The target is the bacterial ribosomal RNA small subunit methyltransferase E.

Target sequence: MQRHRIYTSQPLQPGNRIMLEEGPTRHLVQVLRLKTGAEIILFNGDGHDYSAHLGETSRRSSYAEVQQRLEPAEAPACLQIHLAIGISKGERMDFAIQKAVELGVAEITPLITERCQVRLPSERQAKRLQHWRQVIIAACEQSGRRRIPSLNPVQELHSWLGVANTADGLLLDHRADRALHELPPPGEAVTLLVGPEGGLSATERTQATTNGFSGLRLGPRVLRTETAPLAAIAAIQTQWGDFR

Starting nanobody and first template, numbered sequentially along the chain: QVQLVESGGGLVQTGGSLRLSCAASGRTLIIRAIGWFRQAPGKEREFVSSIRWNGGNTFYANSVKGRFTISRDNAKNTVYLQMNSLKAEDTAVYYCAARLRLLRSYDKPEKYDYWGQGTQVTVSS

All structures and binding effects described here are computed predictions, not measurements.

## Mutant 1

What does R104N+S105G do in the nanobody's CDR3?

Result: Predicted binding is greatly reduced. In the template, R104 lies against target C78, and both mutated residues hydrogen-bond to target E188. The mutant has no reliable pose, and the two mutations' effects cannot be separated.

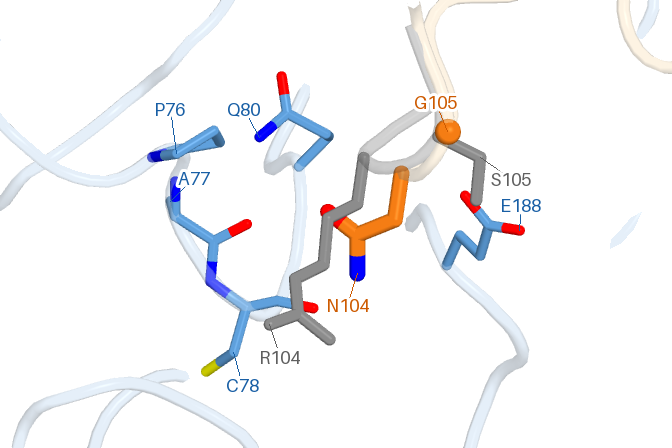
R104N+S105G is overlaid on the template pose near target C78 and E188, with old side chains gray, new ones orange and target residues blue. Dashes in these pictures mark polar contacts in a single prediction; only those that persist from model to model count as bonds in the text.

## Mutant 2

How does L102S, also in CDR3, fare?

Result: It is predicted to diminish binding sharply. Leucine rests against target E107, whereas the serine mutant cannot be placed with confidence. A small polar side chain probably supplies too little packing surface.

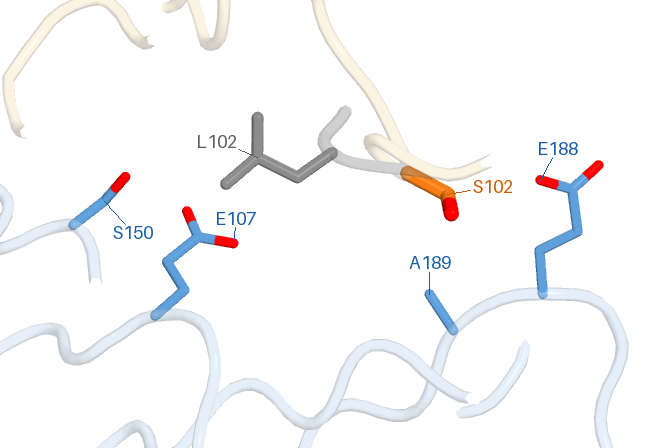
L102S is overlaid on the template pose near target E107 and A189.

## Mutant 3

What follows from R101I+L102T in CDR3?

Result: Predicted binding falls steeply. Template R101 contacts target N165 and forms a salt bridge with D168, which isoleucine cannot make. Threonine also shortens the side chain facing target E107. Either mutation could account for the mutant's uncertain pose.

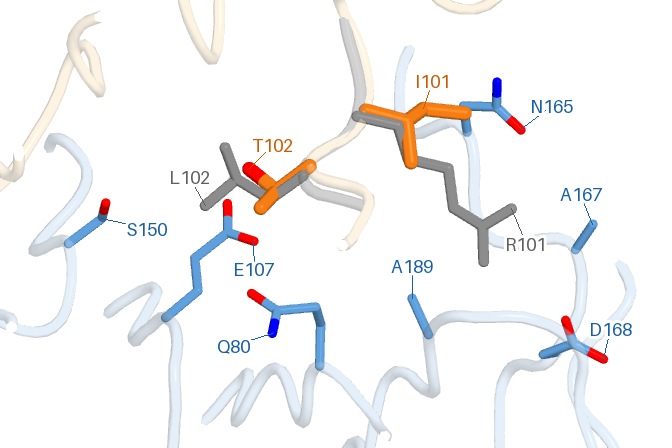
R101I+L102T is overlaid on the template pose near target E107, N165 and D168.

## Mutant 4

What is the effect of R32Y in CDR1?

Result: Predicted binding is much reduced. R32 forms a salt bridge with E107, on a target strand, and touches target N152. No dependable pose emerges with tyrosine, suggesting that the positive charge matters.

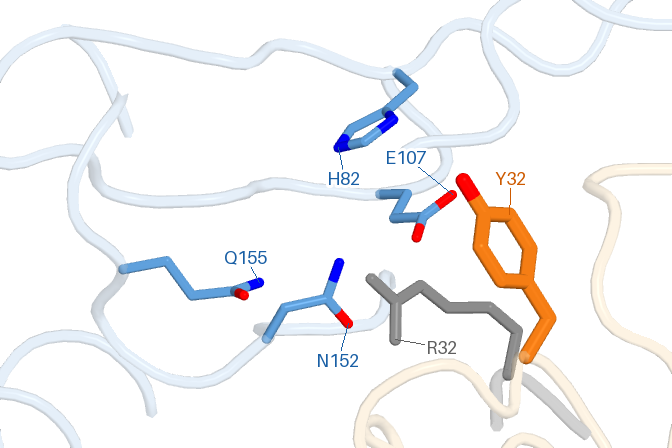
R32Y is overlaid on the template pose near target E107 and N152.

## Mutant 5

How does L103G in CDR3 compare with the template?

Result: Predicted binding is improved, and this mutant becomes the template. Leucine lay against target E188, while glycine only grazes Q80 and E188. Elsewhere, nanobody R101 gains contact with target A167, and nanobody N54 loses a backbone hydrogen bond to target S150. These contacts do not clearly explain the gain, but shedding bulk may let the loop settle more comfortably.

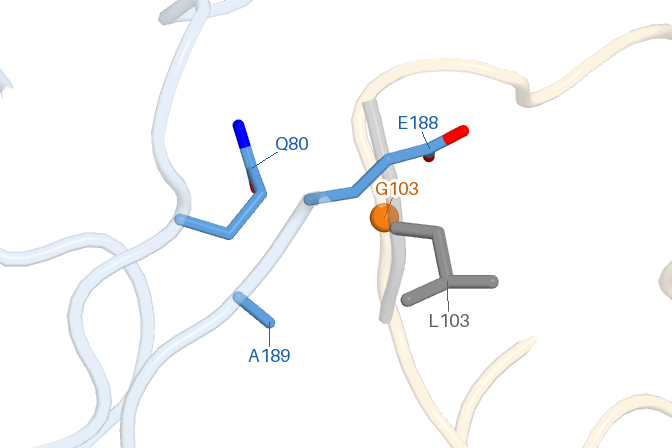
L103G is shown with target Q80, E188 and A189.

## Mutant 6

What does N57W+F59Q do in CDR2?

Result: The pair is predicted to diminish binding greatly, so the L103G template stays. Its N57 contacts target R147 and I148 and hydrogen-bonds to the I148 backbone, while F59 rests on target P76 and R147. The mutant's placement is unreliable. Added bulk at 57, the lost ring at 59, or both could be responsible.

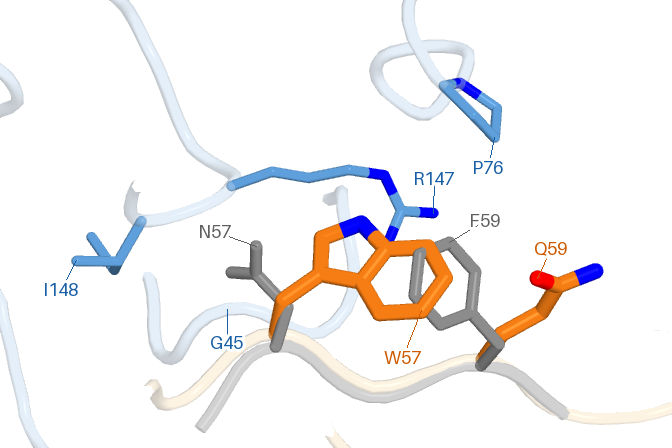
N57W+F59Q is overlaid on the template pose near target P76, R147 and I148.

## Mutant 7

What happens with L29N in CDR1?

Result: Predicted binding drops substantially. Leucine meets the nonpolar ring of P153 in a target loop. Polar asparagine is probably a poor partner for proline, and the mutant finds no convincing pose.

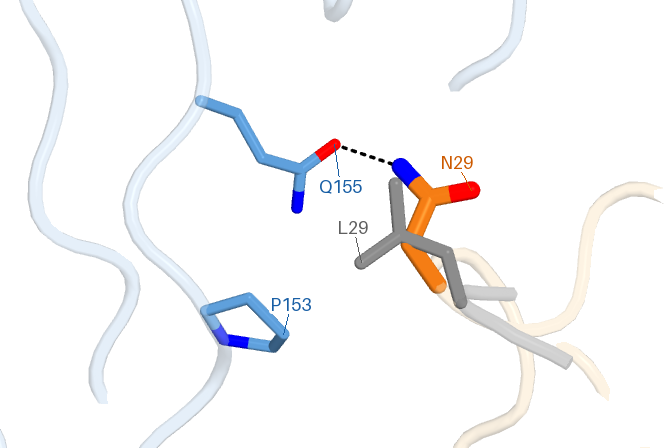
L29N is shown with target P153 and Q155.

## Mutant 8

How does G103Y in CDR3 fare?

Result: Predicted binding is strongly reduced. Glycine makes only glancing contact with target Q80 and E188, and tyrosine leaves the pose uncertain. Since glycine also outperforms leucine, this position appears to favor minimal bulk or a flexible backbone.

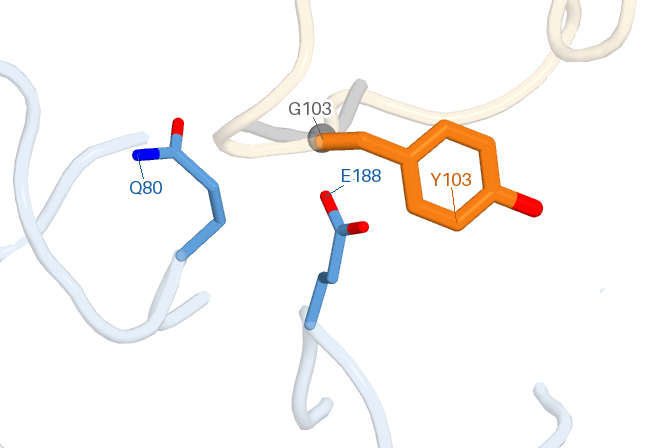
G103Y is shown with target Q80 and E188.

## Mutant 9

What comes of I30N+R52T, spanning CDR1 and CDR2?

Result: The pair is predicted to boost binding and joins L103G in the template. I30 had no consistent contact in the previous template, whereas N30 hydrogen-bonds to the backbone of target V163. R52 hydrogen-bonded to target Q80, while the shorter T52 just brushes S150.

Elsewhere, nanobody L102 gains packing against target Q80 and H82. Nanobody F59 loses contact with target P76, nanobody R101 leaves target N165 and A167, and framework K65 comes near the like-charged target R69. The new hydrogen bond and fuller leucine packing may outweigh these costs, but neither mutation can be credited alone.

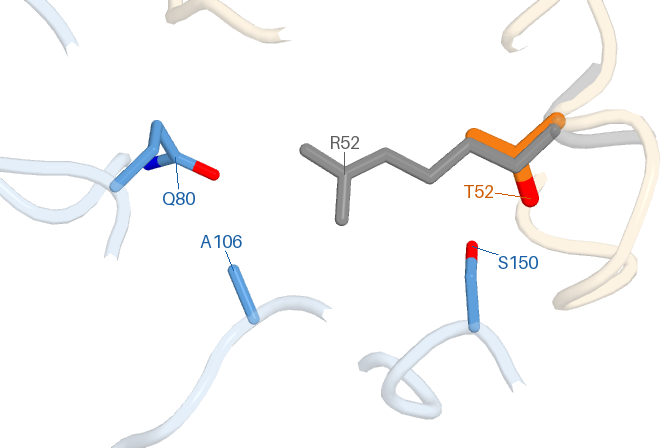
R52T is shown with target Q80, A106 and S150.

## Mutant 10

What is the effect of N57L in CDR2?

Result: Predicted binding is greatly reduced. Leucine is close to asparagine in size but lacks the amide that hydrogen-bonds to the backbone of target I148. That loss may be why no trustworthy pose is found.

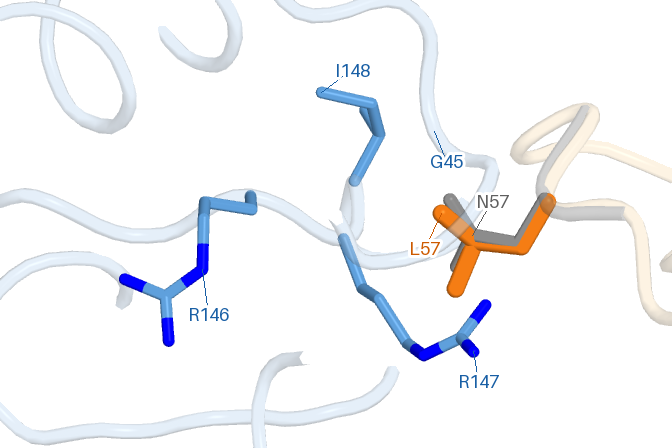
N57L is overlaid on the template pose near target R147 and I148.

## Mutant 11

How does L102Y in CDR3 compare?

Result: It is predicted to diminish binding, though less severely than L102S did in the starting design. Leucine nestles against target Q80, H82, E107 and A189. Tyrosine keeps H82 and E107, hydrogen-bonds to H82 and reaches N165 and T166, but gives up Q80 and A189. Nanobody L29 and R104 also gain contact with target Q155 and Q80, respectively. New contacts do not guarantee improvement, and leucine's shape probably fits better than either a smaller or a larger side chain.

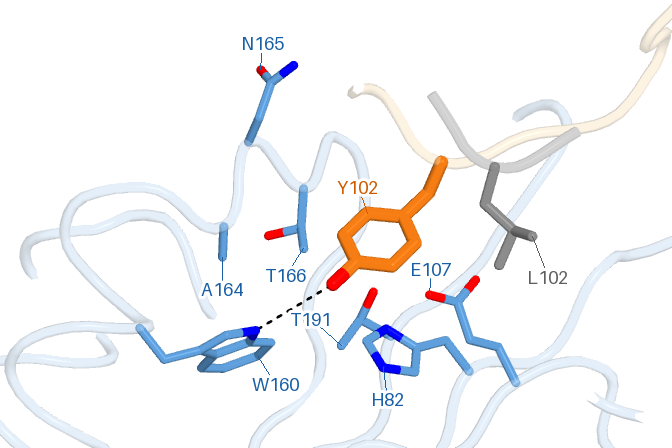
L102Y is shown with target H82, E107, N165 and T166.

## Mutant 12

What does R32P+T52V do in CDR1 and CDR2?

Result: Predicted binding suffers a large reduction, and the pose is unresolved. Proline cannot make R32's salt bridge to target E107 and may distort the loop, while valine replaces a threonine that scarcely meets target S150. R32Y makes position 32 the likelier cause, but T52V is not tested alone.

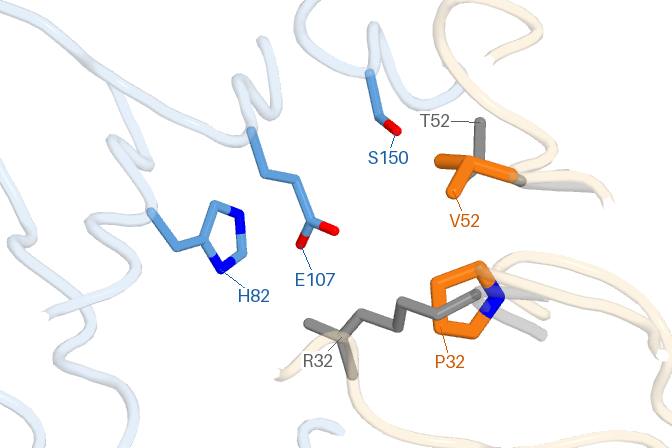
R32P+T52V is overlaid on the template pose near target E107 and S150.

## Mutant 13

What follows from N57I in CDR2?

Result: Predicted binding declines sharply. Like leucine, isoleucine has no side-chain group that can hydrogen-bond to the backbone of target I148, and this mutant also lacks a credible pose.

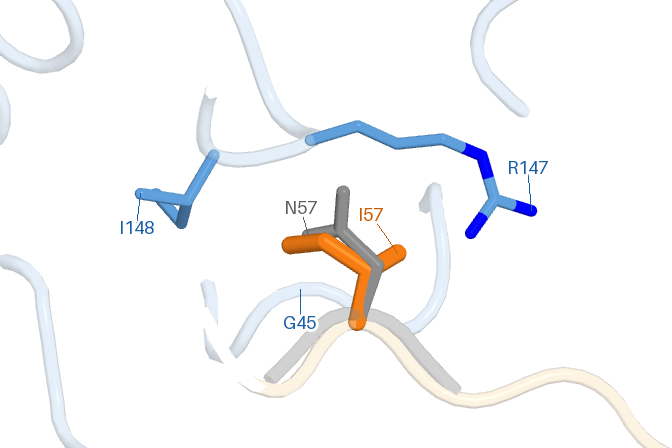
N57I is overlaid on the template pose near target R147 and I148.

## Mutant 14

How does T58D in CDR2 fare?

Result: Predicted binding is much reduced. Aspartate keeps threonine's backbone hydrogen bonds to target G45 and R147 and adds contact with target D46. Placing two negative charges together is a plausible cause of the loss.

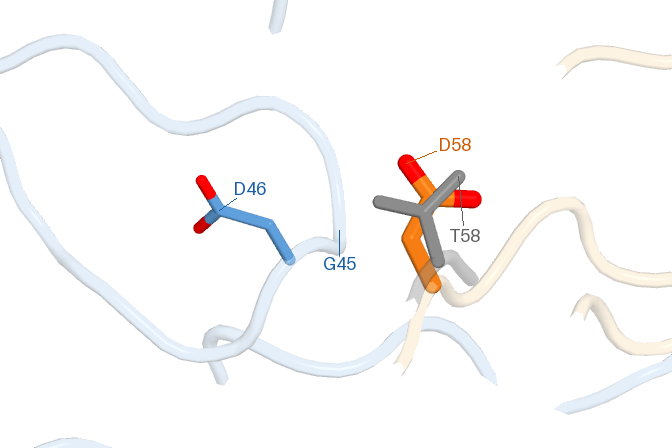
T58D is shown with target G45 and D46.

## Mutant 15

What happens with N57G in CDR2?

Result: It is predicted to diminish binding markedly, with no firm pose. Glycine removes the side chain that packs against target R147 and I148 and bonds to the I148 backbone. Excess bulk therefore cannot explain every loss at 57, and the missing amide is the likelier common cause.

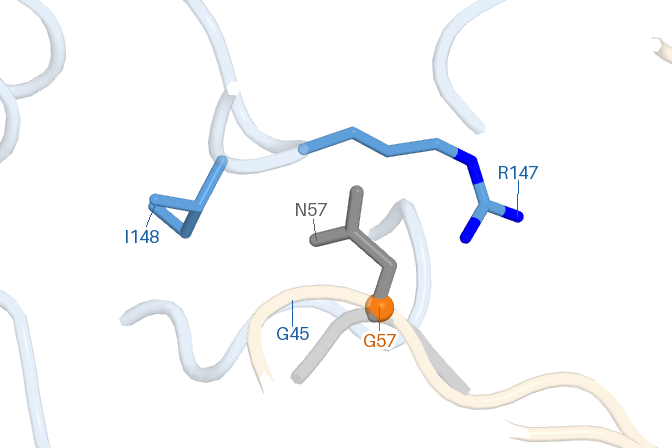
N57G is overlaid on the template pose near target R147 and I148.

## What the predictions favor

The best design carries I30N+R52T+L103G. Its predicted binding is greatly improved over the start, and its interface is modelled with confidence.

Final sequence: QVQLVESGGGLVQTGGSLRLSCAASGRTLNIRAIGWFRQAPGKEREFVSSITWNGGNTFYANSVKGRFTISRDNAKNTVYLQMNSLKAEDTAVYYCAARLRLGRSYDKPEKYDYWGQGTQVTVSS

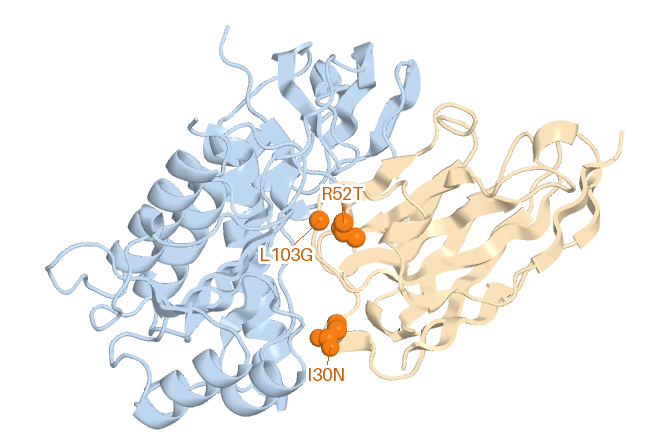
The final complex shows the target in pale blue, the nanobody in pale orange and the side chains at 30, 52 and 103 marked by orange spheres.

In CDR1, the predictions favor nonpolar L29 against target P153 and positively charged R32 opposite target E107. N30, which bonds to the backbone of target V163, is favored together with the small T52 in CDR2.

CDR2 supplies polar contacts to target loops. N54 hydrogen-bonds to target L151 and N152, the N57 amide to I148, and the T58 backbone to G45 and R147, while F59 packs against R147.

In CDR3, the predictions favor a medium-sized hydrophobic leucine at 102, against target Q80, H82, E107 and A189, followed by glycine at 103. Nanobody R104 contacts target A77, C78 and E188, and nanobody K111 forms a salt bridge with E188. N54 and K111 are never mutated, and F59 and R104 change only in pairs, so their individual importance is less certain.

The predictions argue against a polar replacement for L29, loss of the charge at 32 or the amide at 57, an acidic residue at 58, a small polar or large aromatic side chain at 102, and bulk at 103.